# Substitutions in a minibinder against an Echinicola phosphohistidine phosphatase

The starting design is a 64-residue minibinder of three helices, which lays its first helix across the target, a phosphohistidine phosphatase from Echinicola. All structures here are predicted, and every verdict on binding is computed from them rather than measured.

Target sequence: MTKVLTLLRHGEAEYGHGQEKDFSRKLTSAGKLKLERLTNVLAERNLNYDVVISSTAVRTYKTTEIVLKAIQTDECTFLDSLYLADVQTILDYCGSLPNKYNKVMVVGHNPGISAFLSFITGEYLISLQPGMMAMVDFEVDAWEIAITRGMGNLVEILQ

Starting design: MPETDQQIIQRQAEEYLRLRAELAGVEPSEATIKAIGAEWLEWILASLDEADEVINSYLRRALQ

Early in helix 1, binder D5, I9 and Q12 gather around target L84, while binder R11 forms a salt bridge with target D86. Further along, binder Y16, L19, L23 and A24 cover a largely uncharged surface running from target P111 to Y124. Helix 2 sets W40 against target P111, the following loop reaches target Y15 and P130, and D52 on helix 3 meets target R9 and N110.

Each round alters the baseline, the best design so far, and its substitutions are carried forward only if they improve predicted binding.

1. The first round tests L23Q in helix 1, where the leucine rests against target S118, G122 and Y124. If the binder is given this substitution, it is predicted to bind the target worse. The variant cannot be placed reliably, so its contacts are unknown, but a polar amide is plausibly a poor replacement for hydrocarbon beside a tyrosine ring.

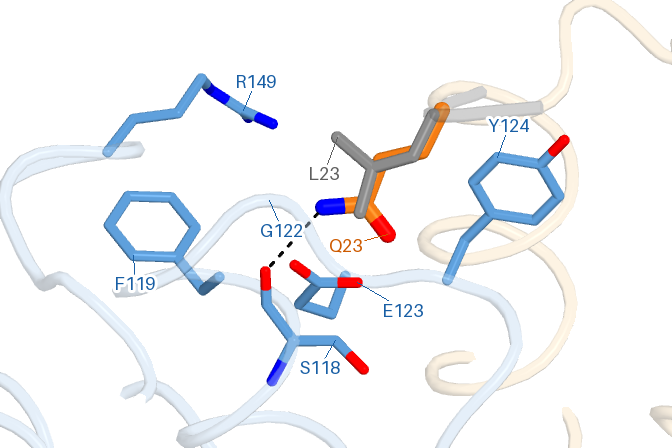
L23Q, with the old side chain in gray, the new one in orange, and target residues including S118, G122 and Y124 in blue. Only one of the repeated predictions is pictured each time, with dashes for its possible hydrogen bonds; the text goes by what most predictions agree on, which may be fewer bonds.

2. D52Y replaces the helix 3 aspartate that forms a salt bridge with target R9 and a hydrogen bond with target N110. When it is applied, contact with the target is expected to weaken greatly. No dependable arrangement of the complex emerges. Tyrosine removes the charge and adds a large ring, either of which could disrupt this polar site.

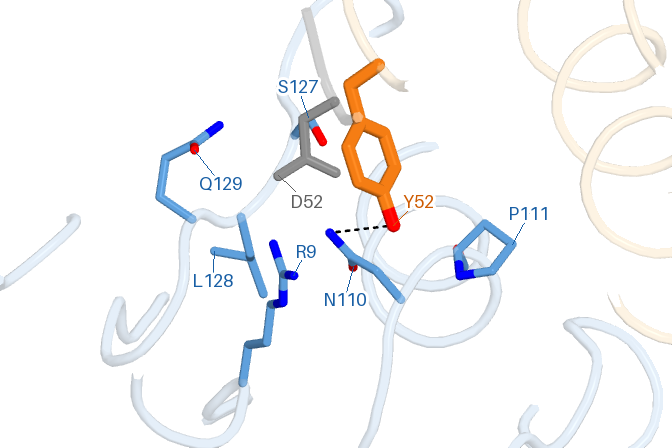
D52Y with target R9, N110 and S127.

3. L19E changes a helix 1 leucine that lies on target A115, S118 and F119. With glutamate in its place, the binder is predicted to hold the target more loosely. Its position on the target becomes uncertain, and the probable cost is that of stripping water from a carboxylate against a mostly nonpolar patch.

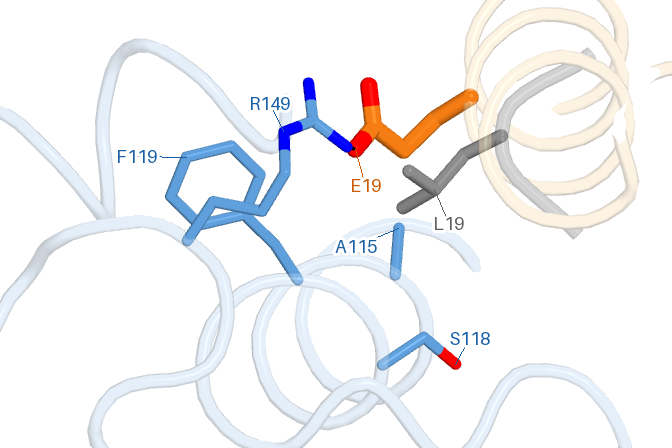
L19E with target A115, S118 and F119.

4. E22D+W40Y alters both the helix 1 glutamate paired with target R149 and the helix 2 tryptophan on target P111. The model suggests that the pair leaves predicted affinity higher than before, and it enters the baseline. Binder D22 keeps the salt bridge with a shorter side chain, and binder Y40 still offers the proline an aromatic ring. The partners are unchanged, so the contacts do not explain the gain, and neither substitution can be credited alone.

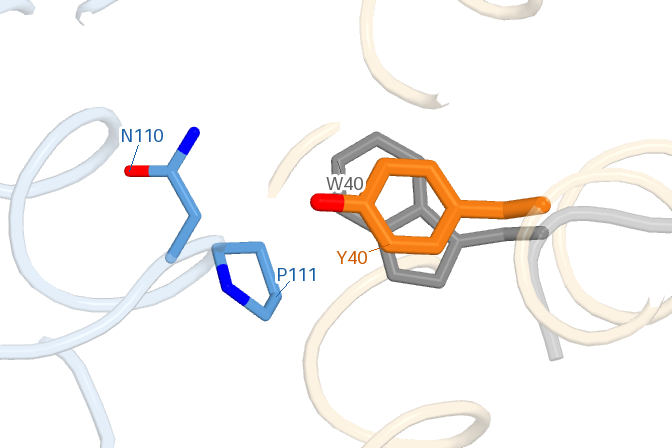
W40Y with target N110 and P111.

5. L23Q is now made in the new baseline, where the leucine still covers target S118, G122 and Y124. Given glutamine here, the binder is expected to bind far worse. Binder Q23 stays against target G122 and Y124 and hydrogen-bonds to both the side chain and the backbone of target S118. These bonds apparently fail to repay the burial of an amide, which has equally good partners in water.

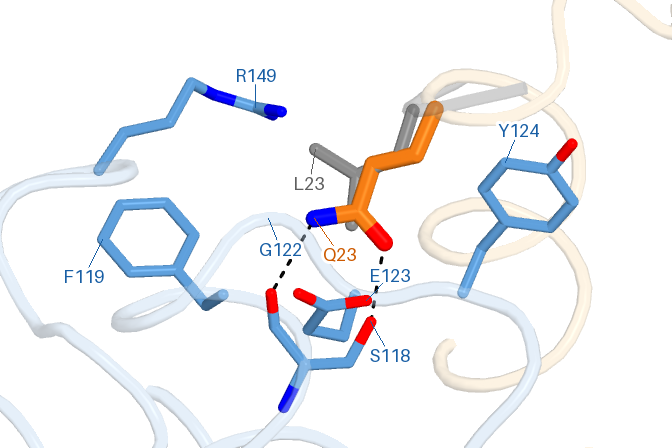
L23Q with target S118, G122 and Y124.

6. D52Q exchanges an acid for an amide where the aspartate pairs with target R9 and, in this baseline, hydrogen-bonds to target N110 and S127. When it is applied, computed binding weakens sharply. Binder Q52 still leans on target S127, but the salt bridge and hydrogen bonds are gone. Polarity alone seems insufficient without the charge or short reach of aspartate.

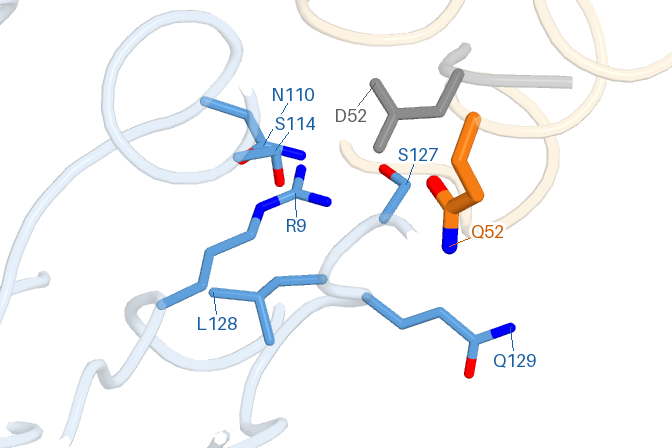
D52Q with target R9, N110 and S127.

7. L63F enlarges a leucine near the end of helix 3 that contacts target Y124. Once this change is made, the binder is expected to bind more loosely. Binder F63 meets the same tyrosine, so the contacts give no clear reason, although a rigid ring may fit there less comfortably than leucine.

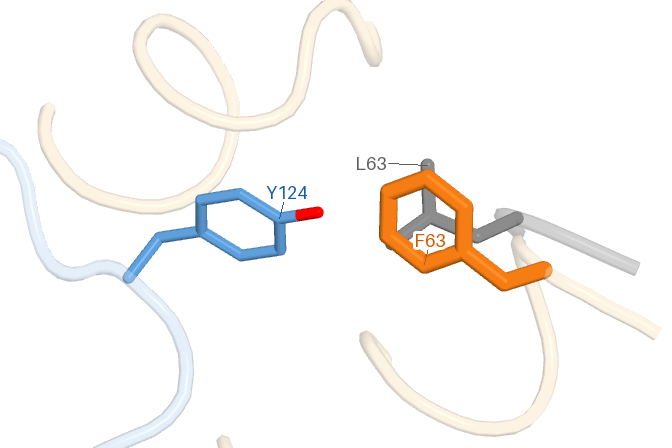
L63F with target Y124.

8. A24L lengthens a helix 1 alanine that also sits against target Y124. This leaves the modelled affinity much lower than before, with no trustworthy placement of the variant. Since a methyl group already reaches the tyrosine, there may be no room for leucine.

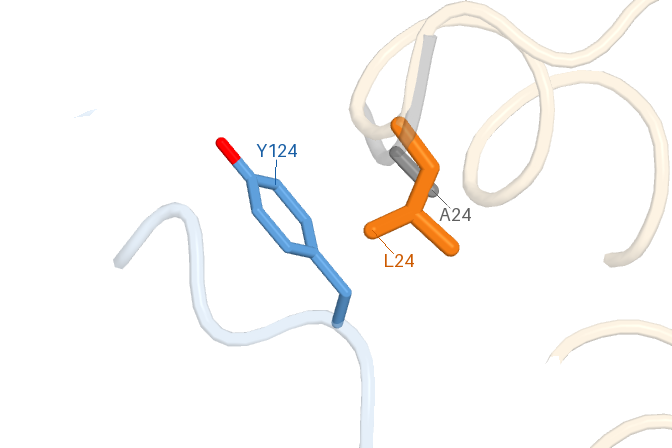
A24L with target Y124.

9. S47G removes the side chain of a serine that contacts target Y15 from the loop after helix 2. If the binder is given S47G, it is predicted to bind the target better, and the glycine is carried forward. Binder G47 only grazes target Y15, and binder D52 loses its salt bridge with target R9. Such losses do not account for an improvement; glycine may allow the loop a backbone conformation that is strained with serine.

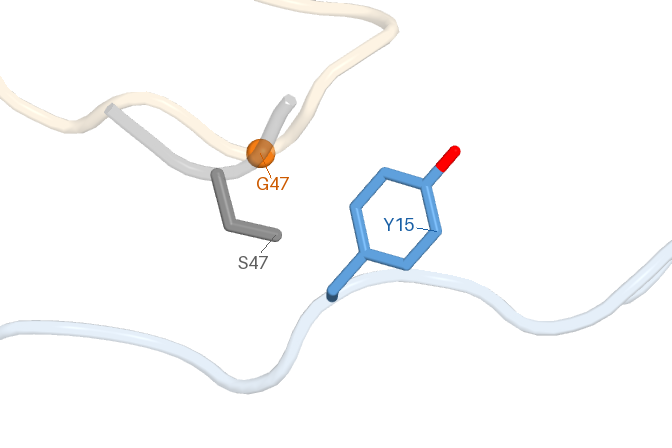
S47G with target Y15.

10. D52L puts leucine where the aspartate now hydrogen-bonds to target N110 and S127. When it is applied, the hold on the target is expected to weaken severely. The bound arrangement is left unresolved. Leucine resembles aspartate in shape, and this baseline already lacks the salt bridge to target R9, which suggests that the carboxylate's hydrogen bonds matter in their own right.

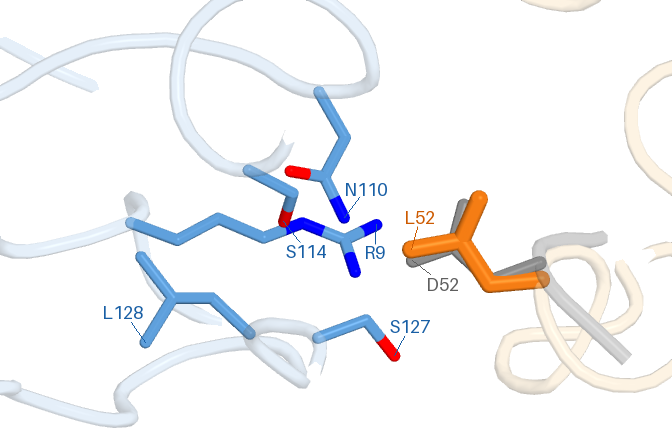
D52L with target R9, N110 and S127.

11. A13M+Y40S changes two binder residues beside target P111: the helix 1 alanine brushes it, and the helix 2 tyrosine rests on it. With both substitutions in place, the binder is predicted to bind more loosely. Binder M13 now lies against the proline, while binder S40 makes no lasting contact with the target. Methionine may not make up for the missing ring, though the two effects cannot be separated.

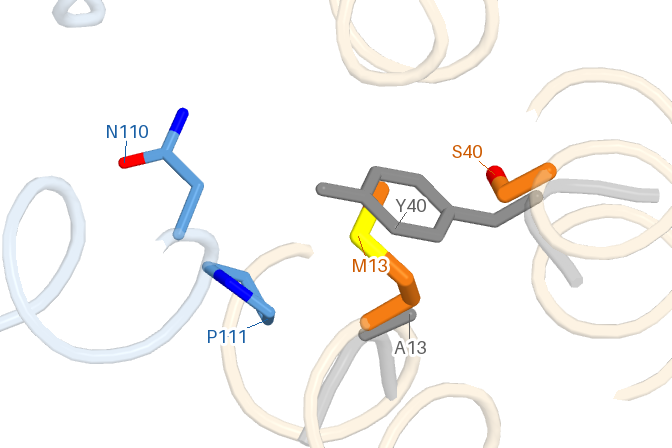
A13M+Y40S with target N110 and P111.

12. Y40I+L59F replaces that same tyrosine on target P111, along with a helix 3 leucine that just reaches target Y124. The pair leaves the modelled affinity far lower than before. Binder I40 loses steady contact with the target, and binder F59 only skims target Y124 and L125. Binder D49 gains a backbone hydrogen bond to target Q129, and binder D52 regains its salt bridge with target R9. Losing the ring on the proline may outweigh these gains, but the phenylalanine could share the blame.

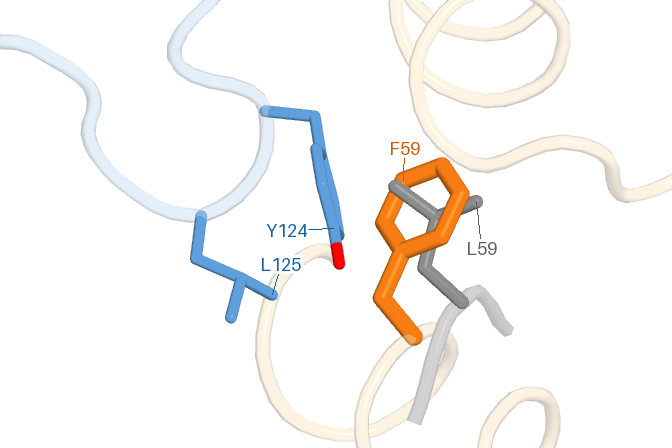
L59F with target Y124 and L125.

13. A24M puts a long, flexible side chain in place of the alanine facing target Y124. Given methionine, the binder is predicted to bind much worse. Binder M24 still meets the tyrosine, but contacts shift elsewhere. Binder Y16 reaches target S127, binder D49 leaves target P130, and binder D52 trades its hydrogen bond to target S127 for the salt bridge with target R9. Such distant changes suggest that the added bulk displaces the binder as a whole.

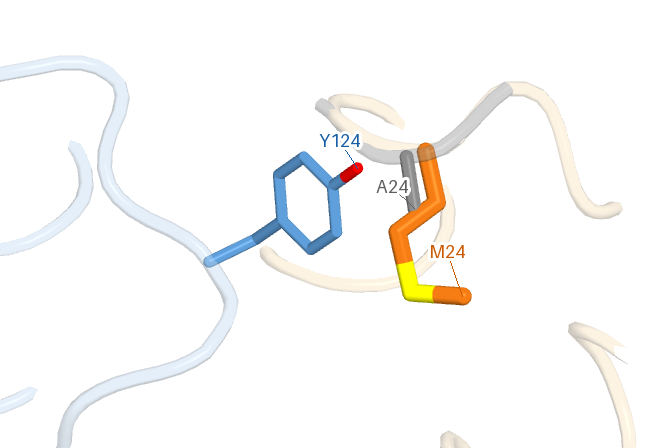
A24M with target Y124.

14. A24I gives the same position, against target Y124, a side chain that branches close to the backbone. When it is applied, contact with the target is predicted to weaken greatly. The complex cannot be modelled with confidence. Leucine, methionine and isoleucine differ in shape yet fare alike, pointing to size as the common problem.

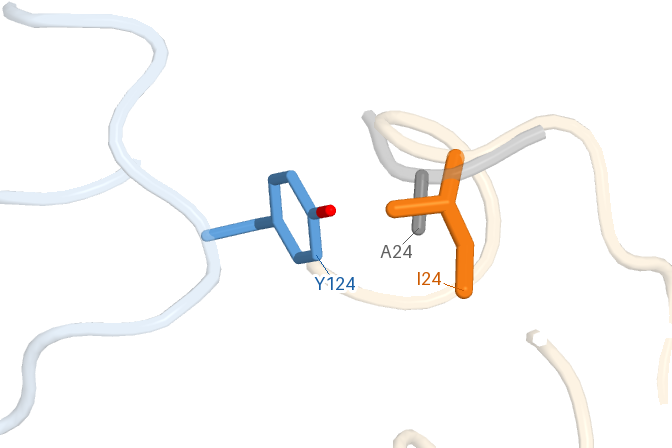
A24I with target Y124.

15. E50N neutralizes a loop glutamate in marginal contact with target Q129. Once asparagine is in place, the binder is expected to bind more tightly, and this variant becomes the baseline. Binder N50 touches target Q129 just as lightly, so direct contacts leave the result unexplained. Removing negative charge may help in a loop where binder D49 already lies close to target E12.

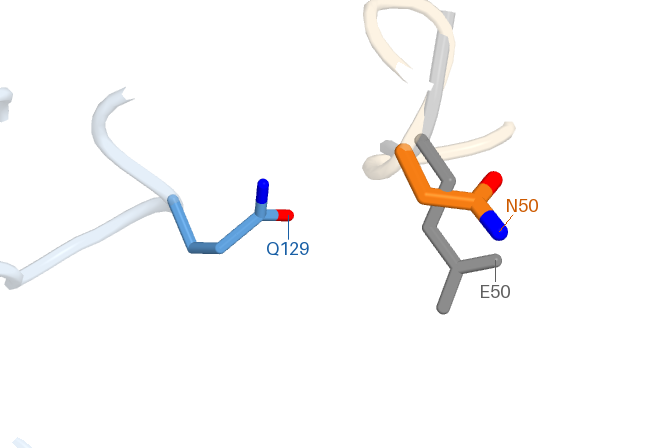
E50N with target Q129.

16. Q12Y+D49L alters two separate regions. In helix 1, Q12 hydrogen-bonds to the backbone of target L84 and lies against target D86 and P111; in the loop, D49 contacts target P130 near the like-charged target E12. The pair leaves the computed affinity far lower, and the model settles on no reliable bound structure. Tyrosine probably cannot reproduce the glutamine's backbone bond in the same space, although the leucine may also contribute.

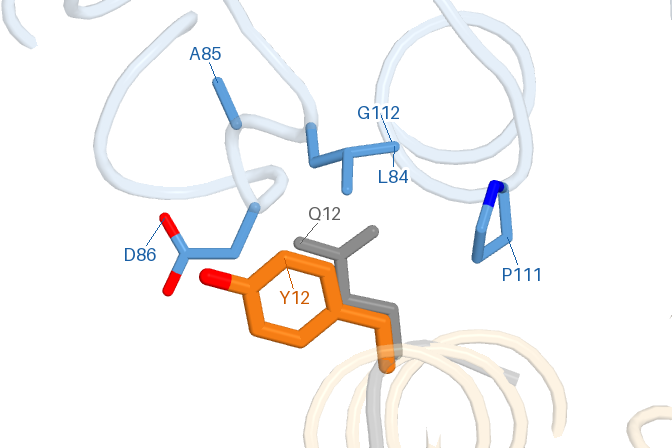
Q12Y with target L84, D86 and P111.

17. Y16L shrinks a helix 1 tyrosine that spans target P111, S114 and A115. If the binder is given Y16L, it is predicted to bind better, and the leucine is retained. Binder L16 keeps contact with target P111 and A115. Binder Q12 now hydrogen-bonds to target D86, rather than simply resting on it, and to the backbone of target A85, while binder R20 moves its hydrogen bond from the backbone of target Y124 to target S118. A smaller nonpolar side chain may let the helix seat more closely.

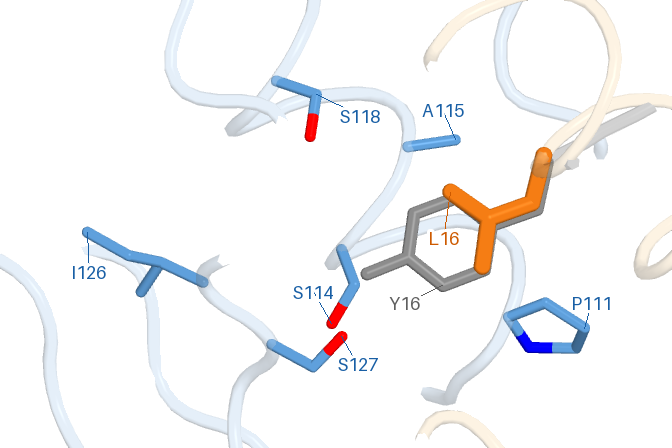
Y16L with target P111, S114 and A115.

18. Y40Q changes the helix 2 tyrosine on target P111, this time alone. With glutamine there, the binder is predicted to bind far more loosely. Binder Q40 hardly reaches the proline, and although binder I9 now contacts it, binder Q12 loses its newly gained hydrogen bonds. This supports the inference that a broad aromatic face against the proline helps to steady the interface.

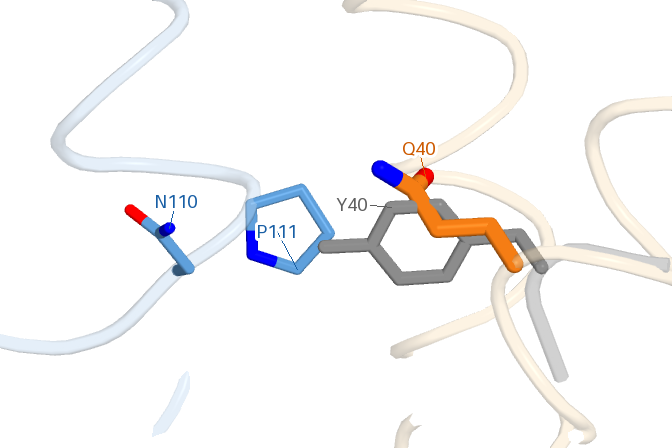
Y40Q with target N110 and P111.

19. I8K+L19I changes two helix 1 residues, an isoleucine at the fringe of target L84 and the leucine on target A115, S118 and F119. The pair leaves the modelled affinity higher than before, and both are kept. Binder K8 remains peripheral, while binder I19 exchanges target A115 for V87 and keeps its other partners. Binder E15 also gains contact with target V87, binder D5 no longer rests against target D22, and binder Q12 gives up its hydrogen bonds to target A85 and D86. Isoleucine may fit the nonpolar patch better, or lysine may complement the acidic surface nearby; this round cannot distinguish them.

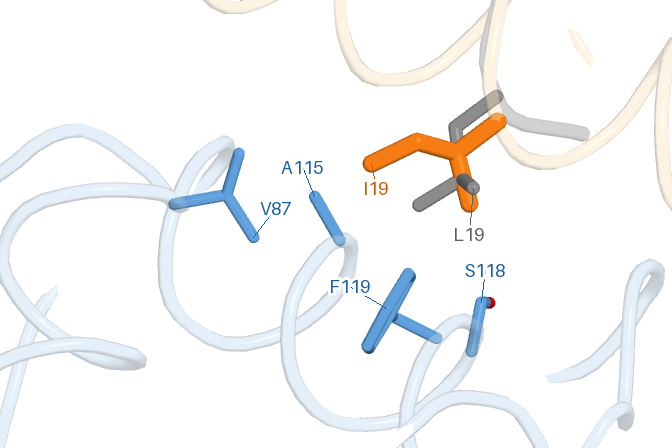
L19I with target V87, A115, S118 and F119.

The best design overall is that of round 19. It carries I8K+Y16L+L19I+E22D+W40Y+S47G+E50N and is predicted to bind far better than the starting design.

Final design: MPETDQQKIQRQAEELLRIRADLAGVEPSEATIKAIGAEYLEWILAGLDNADEVINSYLRRALQ

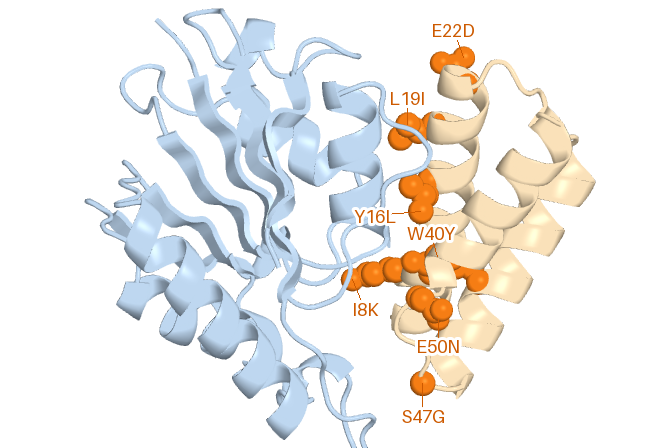
The whole final complex, with the target in pale blue, the binder in pale orange, and side chains that differ from the start as orange spheres.

Against this target, the predictions favor a first helix with a closely fitted aliphatic face: leucine at binder position 16 on target A115, a branched nonpolar residue at 19 against target V87 and F119, and leucine at 23 with a small alanine at 24 against target Y124. Polar contacts flank this face, with binder Q12 bonded to the backbone of target L84, and binder R11 and D22 paired with target D86 and R149 respectively, though none of these is tested alone. Elsewhere in the binder, the predictions favor an aromatic ring at 40 on target P111, aspartate at 52 for target N110 and S127, and leucine over phenylalanine at 63. In the loop, glycine at 47 and neutral asparagine at 50 are preferred.

The changes to avoid, as modelled, are a negative charge at binder position 19, an amide at 23, bulk at 24, loss of the ring at 40 and loss of the aspartate at 52. An added hydrogen bond or salt bridge is by itself a poor guide, since several variants gain one while their predicted binding falls.